# Tuning an antibody against a bacterial Fis-like protein

The target is a putative Fis-like DNA-binding protein from bacteria. The site in question consists of two helical stretches, rich in hydrophobic side chains, and the mostly acidic loop that joins them.

Target sequence: MQPRTHQNKRSDARADSSGRENELSSTVRKVMKQYFKDLDGEKTVDVYAMVLACVEKPMLEVVMNHAQGNQTKAAELLGINRNTLRKKLQEHGIE

Starting antibody Fv: VH: QVQLVQSGAEVKKPGASVKVSCKASGYGSSRLIRHWVRQAPGQGLEWMGRIDPDFDYPKYAPRLQDRVTMTRDTSTSTVYMELSSLRSEDTAVYYCARFPKSGDKERMVWGQGTTVTVSS VL: DVVMTQSPLSLPVTLGQPASISCKSSQSLLDSSGDTWLNWFQQRPGQSPRRLIYKASNRASGVPDRFSGSGSGTDFTLKISRVEAEDVGVYYCMQSNQLPYTFGQGTRLEIK

Co-folded model of the target and the binder:
Amino acid sequence: MQPRTHQNKRSDARADSSGRENELSSTVRKVMKQYFKDLDGEKTVDVYAMVLACVEKPMLEVVMNHAQGNQTKAAELLGINRNTLRKKLQEHGIE
Amino acid sequence: QVQLVQSGAEVKKPGASVKVSCKASGYGSSRLIRHWVRQAPGQGLEWMGRIDPDFDYPKYAPRLQDRVTMTRDTSTSTVYMELSSLRSEDTAVYYCARFPKSGDKERMVWGQGTTVTVSS
Amino acid sequence: DVVMTQSPLSLPVTLGQPASISCKSSQSLLDSSGDTWLNWFQQRPGQSPRRLIYKASNRASGVPDRFSGSGSGTDFTLKISRVEAEDVGVYYCMQSNQLPYTFGQGTRLEIK
């Protein structure tokens, strides 16, 4: 069918067997759909950076708290380079 | 119907900071993008920046980027504009504004303006 | 930054006569979706600005039909077919195609 994708649009790895979207993914979708709906009369800018920053900051805060402020441990937990983590913490004002 | 209500007039000395508030009221108003525009006495309009309150995501005019900060309080549908290191050239009326919903017959919503006077 | 240039800066007009204000942008205001992001604002004495025209030619809600906008690319015009006493004020064009948004210097319309 398919689509290959026909459907195959249901094969998101995060979907459960009923095809329902997980809570994080659905929240992002809902918020973004509402954002575009509310933009009537305004031009969009930087949507990628805006959404990623909004999600990234709380993720980094939670992981840093879990790691008790240890950047090496937090970077290991996140699966990113320590220097990359340090830059992101600085960008978000978490240091 | 959306209304934007700004905080009152301010008198400041050079080198100080000022923080102006803009509260939106009306259904769905907490998510409205707010713009800040200022107008010096006898002068034209200058766009200062905007904030997307849902994402807490400001964008600033490059001329002011080092001195302006825009923030929001989601619980009160209020955004703030703070301008630091004030100079006499910053004396102006500061407006917050929201572009209208629907493009066909929309009118822009502006706050009443906040006069900021910077003098020694 | 996109520079917005208005002419004339001062526009004395006889009541009932037409008025025309020019606005030129330093780069095109047409985006890839086909929209032209040019606005016209009116500021009456002592009041906050109000938008007259959006997307170059669309009249905003509550704006009398004697106001019209036209133009494309970089050259834009606001026309008032018959000037009335309530039209006294300063008129600004503004581009919202890219950040930072920028205004023209304004055109002061007066009744002579």

Antibody residues are marked HC (heavy chain) or LC (light chain) and numbered sequentially along each chain, while unmarked residues belong to the target. The target's helices present Val31, Tyr35, Asp38 and Met50, among others, and its loop runs from Asp40 to Asp46. Every structure and binding effect here is a computed prediction, not a measurement.

## 1. HC glycine 103 to lysine

HC Gly103 only grazes the target's Asp40. In our computational screen, lysine here is predicted to strengthen binding over the starting design, so this variant becomes the current lead.

The lysine makes no lasting contact, and HC Asp52 loses its packing against Tyr35 and Met50. The contacts don't explain the gain, though general attraction to the acidic loop might.

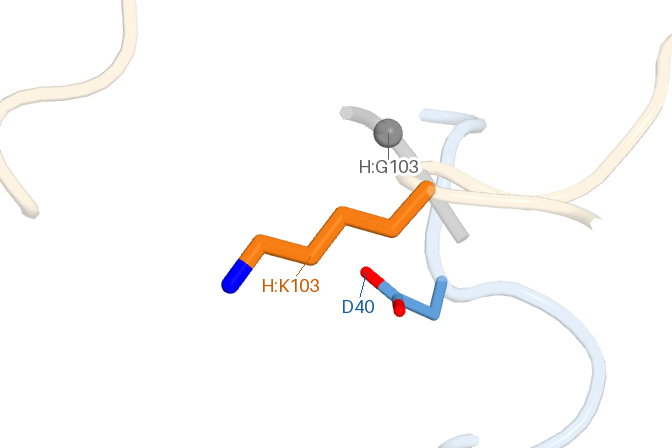
HC glycine 103 to lysine near Asp40, with the old residue gray, the new one orange and the target blue. The close-ups each come from a single predicted structure, whose polar contacts are dashed; some don't hold up in repeat predictions, and the text doesn't count them.

## 2. HC tyrosine 57 to isoleucine, LC serine 96 to tyrosine

HC Tyr57 rests against Asp46 and Met50, while LC Ser96 brushes Lys43. Compared with the current lead, the pair is predicted to reduce affinity and is dropped.

No reliable bound arrangement emerges, so neither substitution can be singled out.

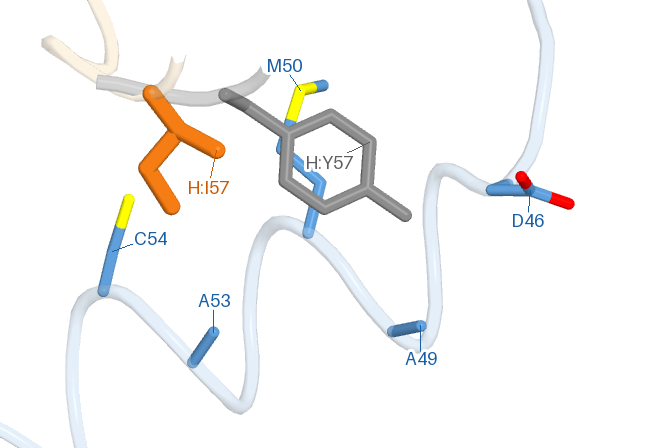
HC tyrosine 57 to isoleucine, with the target's Asp46, Ala49 and Met50.

## 3. HC phenylalanine 99 to lysine

HC Phe99 lies against Glu42 in the loop. Were the binder to take on lysine here, the expected result would be no change in binding, so the lead stands.

The lysine hydrogen-bonds to the backbone of Leu39 and Asp40 and packs against Leu39 and Glu42. The cost of pulling its charge out of water may offset those new bonds.

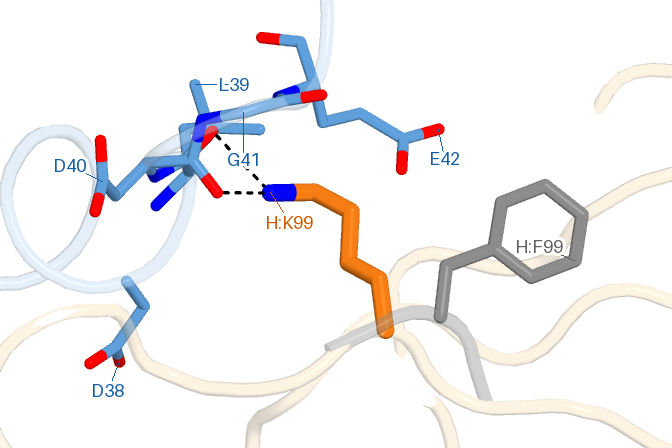
HC phenylalanine 99 to lysine, with the target's Leu39, Asp40 and Glu42.

## 4. HC tyrosine 57 to histidine, LC aspartate 31 to asparagine

HC Tyr57 contacts Asp46 and Met50, and LC Asp31 just reaches Lys43. By prediction, this variant may well bind less tightly than the current lead, and it is set aside.

The modelled complex is too uncertain to interpret. Replacing HC Tyr57 is the common thread with variant 2, but both variants also alter the light chain.

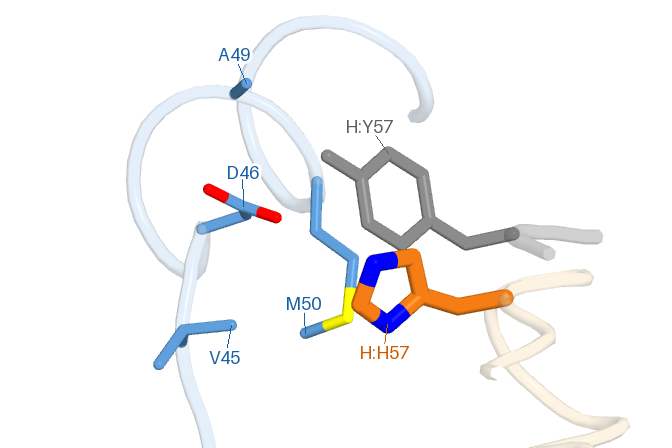
HC tyrosine 57 to histidine, with the target's Val45, Asp46 and Met50.

## 5. LC tyrosine 101 to asparagine

LC Tyr101 makes glancing contact with Glu42 and Lys43. In our screen, asparagine is predicted to leave binding about the same, and the tyrosine stays.

The asparagine has no consistent target partner, which suggests the ring contributes little here.

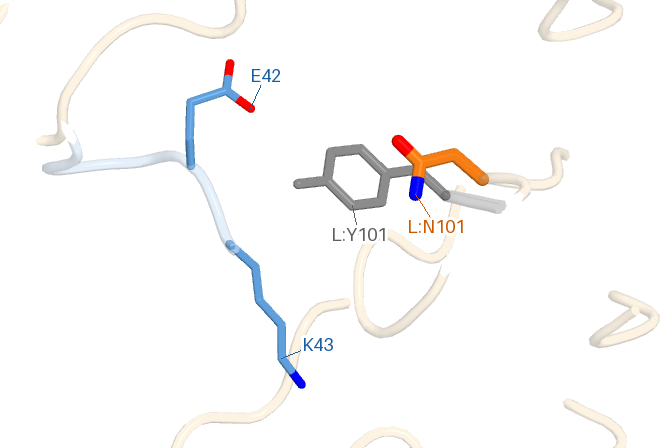
LC tyrosine 101 to asparagine, with the target's Glu42 and Lys43.

## 6. HC leucine 32 to lysine, HC aspartate 54 to leucine

Neither original residue touches the target consistently. Together, the substitutions are predicted to enhance affinity, giving a new lead.

HC Leu54 settles against Val31 and Tyr35, while HC Lys32 skims Asp38 and Asp40. Nearby, HC Arg50 trades its salt bridge with Glu42 for packing against Val45. A greasy side chain by a hydrophobic patch and a positive charge by two acids both make chemical sense, but their contributions can't be separated.

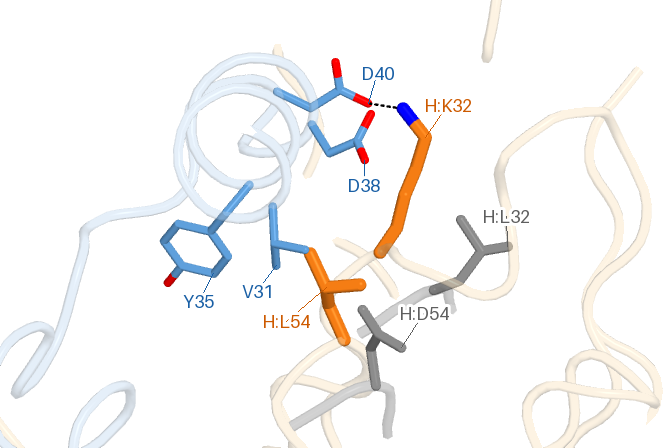
HC aspartate 54 to leucine and HC leucine 32 to lysine, with the target's Val31, Tyr35, Asp38 and Asp40.

## 7. HC tyrosine 57 to lysine

HC Tyr57 now hydrogen-bonds to Asp46 and lies across Asp46, Ala49 and Met50. Were lysine to replace it, the predicted result would be weaker binding, so the lead is unchanged.

Of those contacts, lysine keeps only Met50. This substitution isolates the position, and the broad tyrosine ring probably covers the surface better. That reading also fits the isoleucine and histidine variants.

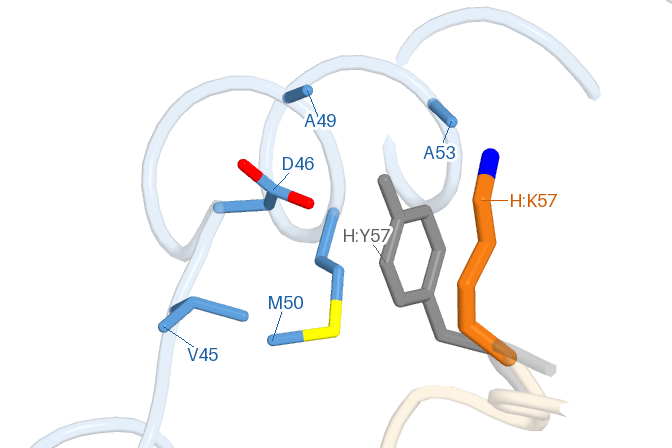
HC tyrosine 57 to lysine, with the target's Asp46, Ala49 and Met50.

## 8. HC arginine 98 to leucine, LC lysine 55 to arginine

HC Arg98 forms a salt bridge with Asp40, whereas LC Lys55 has no regular target contact. As modelled, this variant may well bind less tightly than the current lead, and it is not kept.

Neither new residue engages the target, and hydrogen bonds to Tyr35, Glu42 and Asp46 disappear elsewhere. Losing the charge pair is a plausible cause, though it isn't tested alone here.

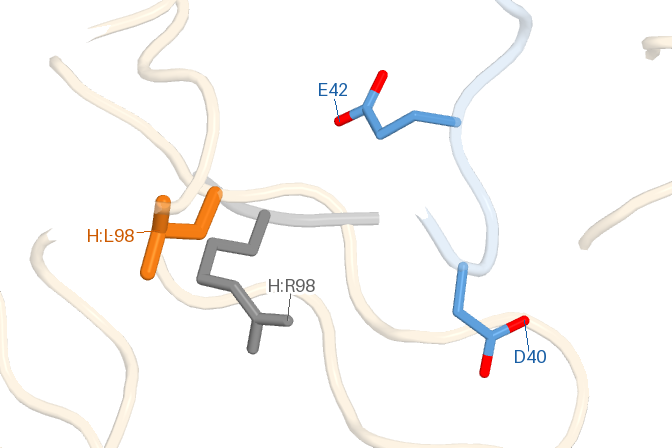
HC arginine 98 to leucine, with the target's Asp40 and Glu42.

## 9. HC serine 30 to glycine

HC Ser30 has no stable hold on the target. Our screen predicts that glycine leaves binding essentially unchanged, so the serine remains.

Glycine finds no partner either. The hydrogen bond from HC Tyr57 to Asp46 drops out, hinting that this bond is dispensable.

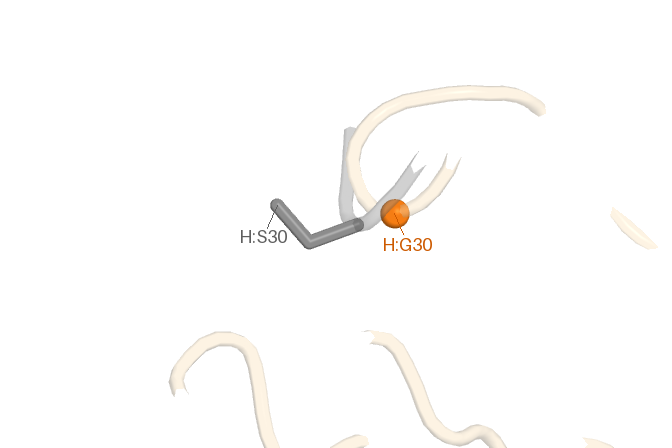
HC serine 30 to glycine, with no target residue close enough to draw.

## 10. HC aspartate 52 to phenylalanine, HC phenylalanine 99 to histidine

HC Asp52 hydrogen-bonds to Tyr35 and nestles against it and Met50. HC Phe99 makes a backbone hydrogen bond to Glu42. Relative to the current lead, the pair is predicted to reduce affinity and is discarded.

HC Phe52 keeps the packing but loses the hydrogen bond, while HC His99 meets Gly41 and Glu42. HC Arg50 lets go of Lys43 and Val45. The bulky new ring at HC 52 may displace its neighbours, although either substitution could be responsible.

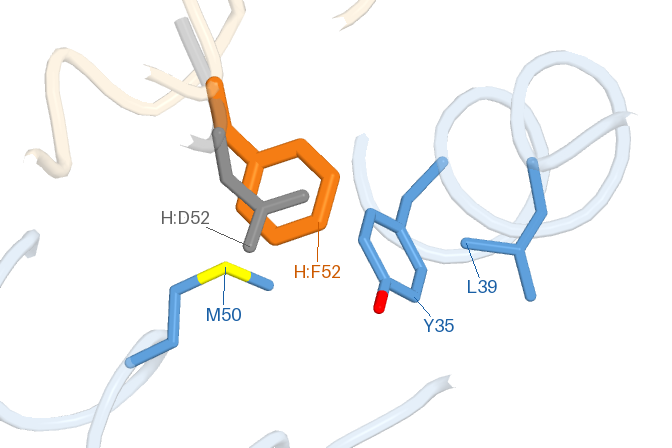
HC aspartate 52 to phenylalanine, with the target's Tyr35, Leu39 and Met50.

## 11. HC proline 100 to asparagine

HC Pro100 leans on Asp40. Were the binder to take on asparagine, the computed result would be improved binding, and this variant takes the lead.

The asparagine still touches Asp40 and adds a hydrogen bond to the Leu39 backbone. Proline cannot donate such a bond, which may explain the gain. Elsewhere, LC Asp31 gains a salt bridge with Lys43, while HC Arg98 loses its bridge with Asp40.

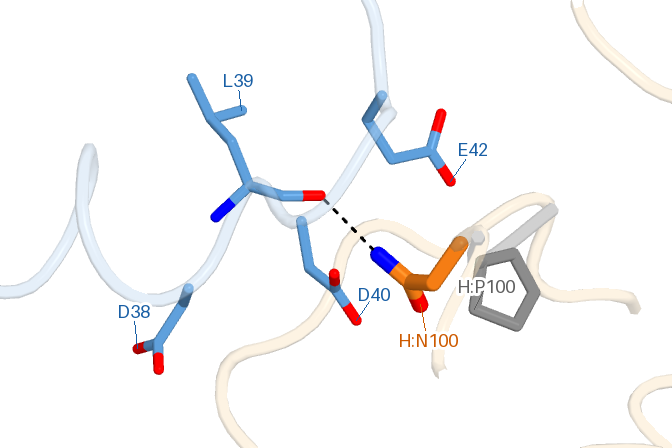
HC proline 100 to asparagine, with the target's Asp38, Leu39 and Asp40.

## 12. HC phenylalanine 99 to alanine

In the current lead, HC Phe99 holds Glu42 through a backbone hydrogen bond, with no steady packing from its ring. Taken alone, the alanine variant may well bind more tightly, according to the prediction, and it is carried forward.

HC Ala99 tucks against Asp40 and Glu42. Salt bridges form from HC Lys32 to Asp38 and from HC Arg98 to Asp40, though HC Asn100 stops packing against Asp40. A small side chain may let the loops fit together more closely, room that neither lysine nor histidine would offer in the earlier leads.

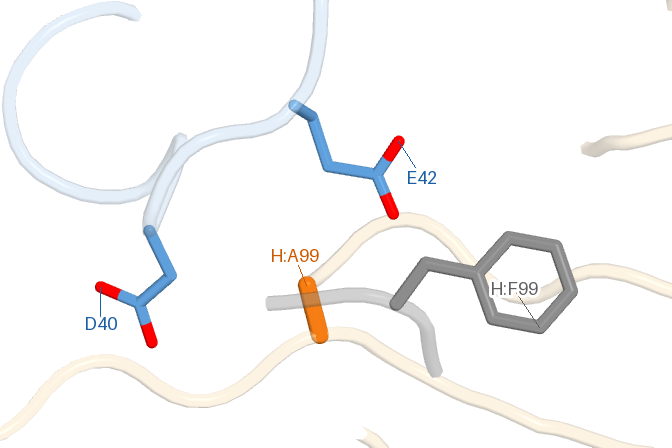
HC phenylalanine 99 to alanine, with the target's Asp40 and Glu42.

## 13. HC glutamate 106 to glutamine

HC Glu106 lightly brushes Asp40 and Gly41. In our screen, glutamine is predicted to leave binding much as it is, and the lead holds.

The contacts stay equally faint. This position is probably too peripheral for removing a negative charge to matter.

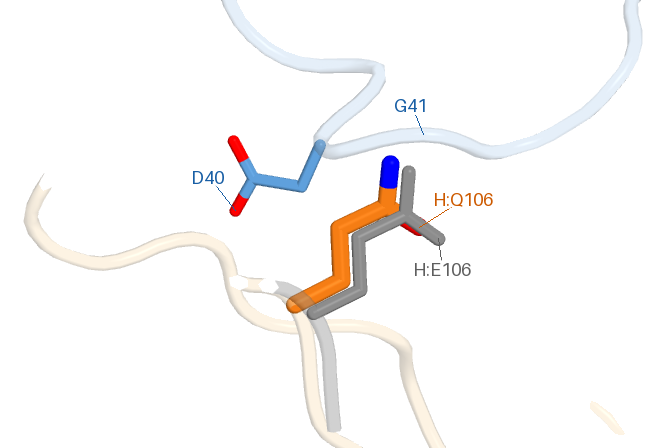
HC glutamate 106 to glutamine, with the target's Asp40 and Gly41.

## 14. HC leucine 54 to proline

HC Leu54 covers Val31, Gln34 and Tyr35. Compared with the current lead, proline is predicted to roughly preserve affinity, and leucine is retained.

Proline reaches only Val31, and HC Tyr57 and HC Lys59 lose interactions with Asp46. The contacts don't explain why these losses are tolerated.

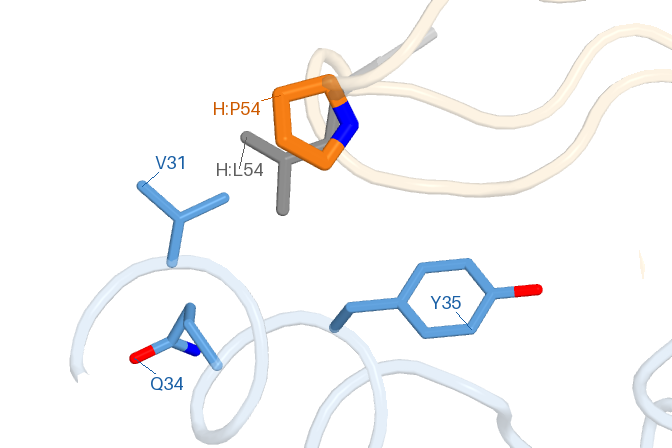
HC leucine 54 to proline, with the target's Val31, Gln34 and Tyr35.

## 15. HC arginine 50 to glycine

HC Arg50 hydrogen-bonds to the Lys43 backbone and lies along Val45. Were it cut back to glycine, the expected result would be weaker binding, so the arginine stays.

Glycine makes neither contact, and HC Asp52 and HC Tyr57 lose their hydrogen bonds to the target. The long arginine likely both grips the loop and helps position its neighbours.

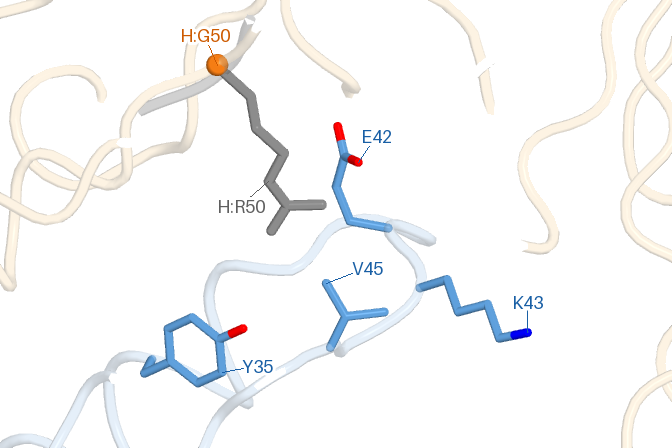
HC arginine 50 to glycine, with the target's Glu42, Lys43 and Val45.

## The resulting design

Variant 12 is the best overall. It carries HC Lys32, HC Leu54, HC Ala99, HC Asn100 and HC Lys103, and is predicted to bind far better than the start, with moderate confidence in the modelled interface.

Final sequence: VH: QVQLVQSGAEVKKPGASVKVSCKASGYGSSRKIRHWVRQAPGQGLEWMGRIDPLFDYPKYAPRLQDRVTMTRDTSTSTVYMELSSLRSEDTAVYYCARANKSKDKERMVWGQGTTVTVSS VL: DVVMTQSPLSLPVTLGQPASISCKSSQSLLDSSGDTWLNWFQQRPGQSPRRLIYKASNRASGVPDRFSGSGSGTDFTLKISRVEAEDVGVYYCMQSNQLPYTFGQGTRLEIK

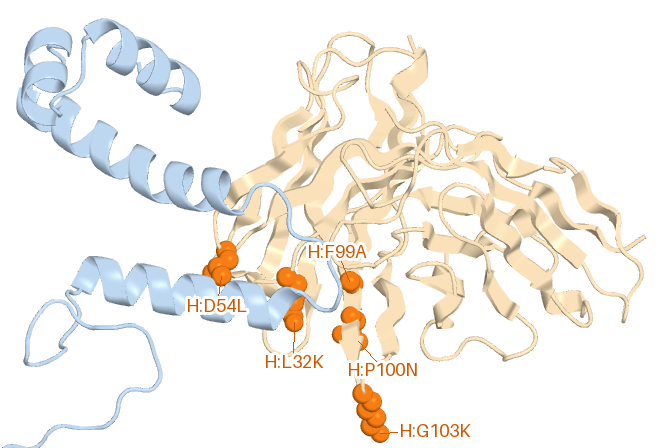
The final complex, with the target pale blue, the binder pale orange and side chains that differ from the start as orange spheres.

## What this target wants

On the helices, the predictions favor hydrophobic cover. Tyrosine at HC 57, over Ala49 and Met50, has the clearest support, and HC 54 accepts leucine or proline. HC Phe55 spans both helical stretches, though no variant tests it.

Around the acidic loop, they favor positive charges and hydrogen-bond donors: HC Arg31, HC Lys32 and HC Arg98 facing Asp38 or Asp40, arginine at HC 50 reaching the loop backbone, and asparagine at HC 100 beside a small residue at HC 99. HC His35, LC Trp37 and LC Asn97 also hold Glu42 or Lys43, but are untested.

The predictions argue against replacing HC Tyr57 or stripping away HC Arg50. Less certainly, since the evidence comes from paired substitutions, they disfavor bulk at HC 52 and losing the charge at HC 98.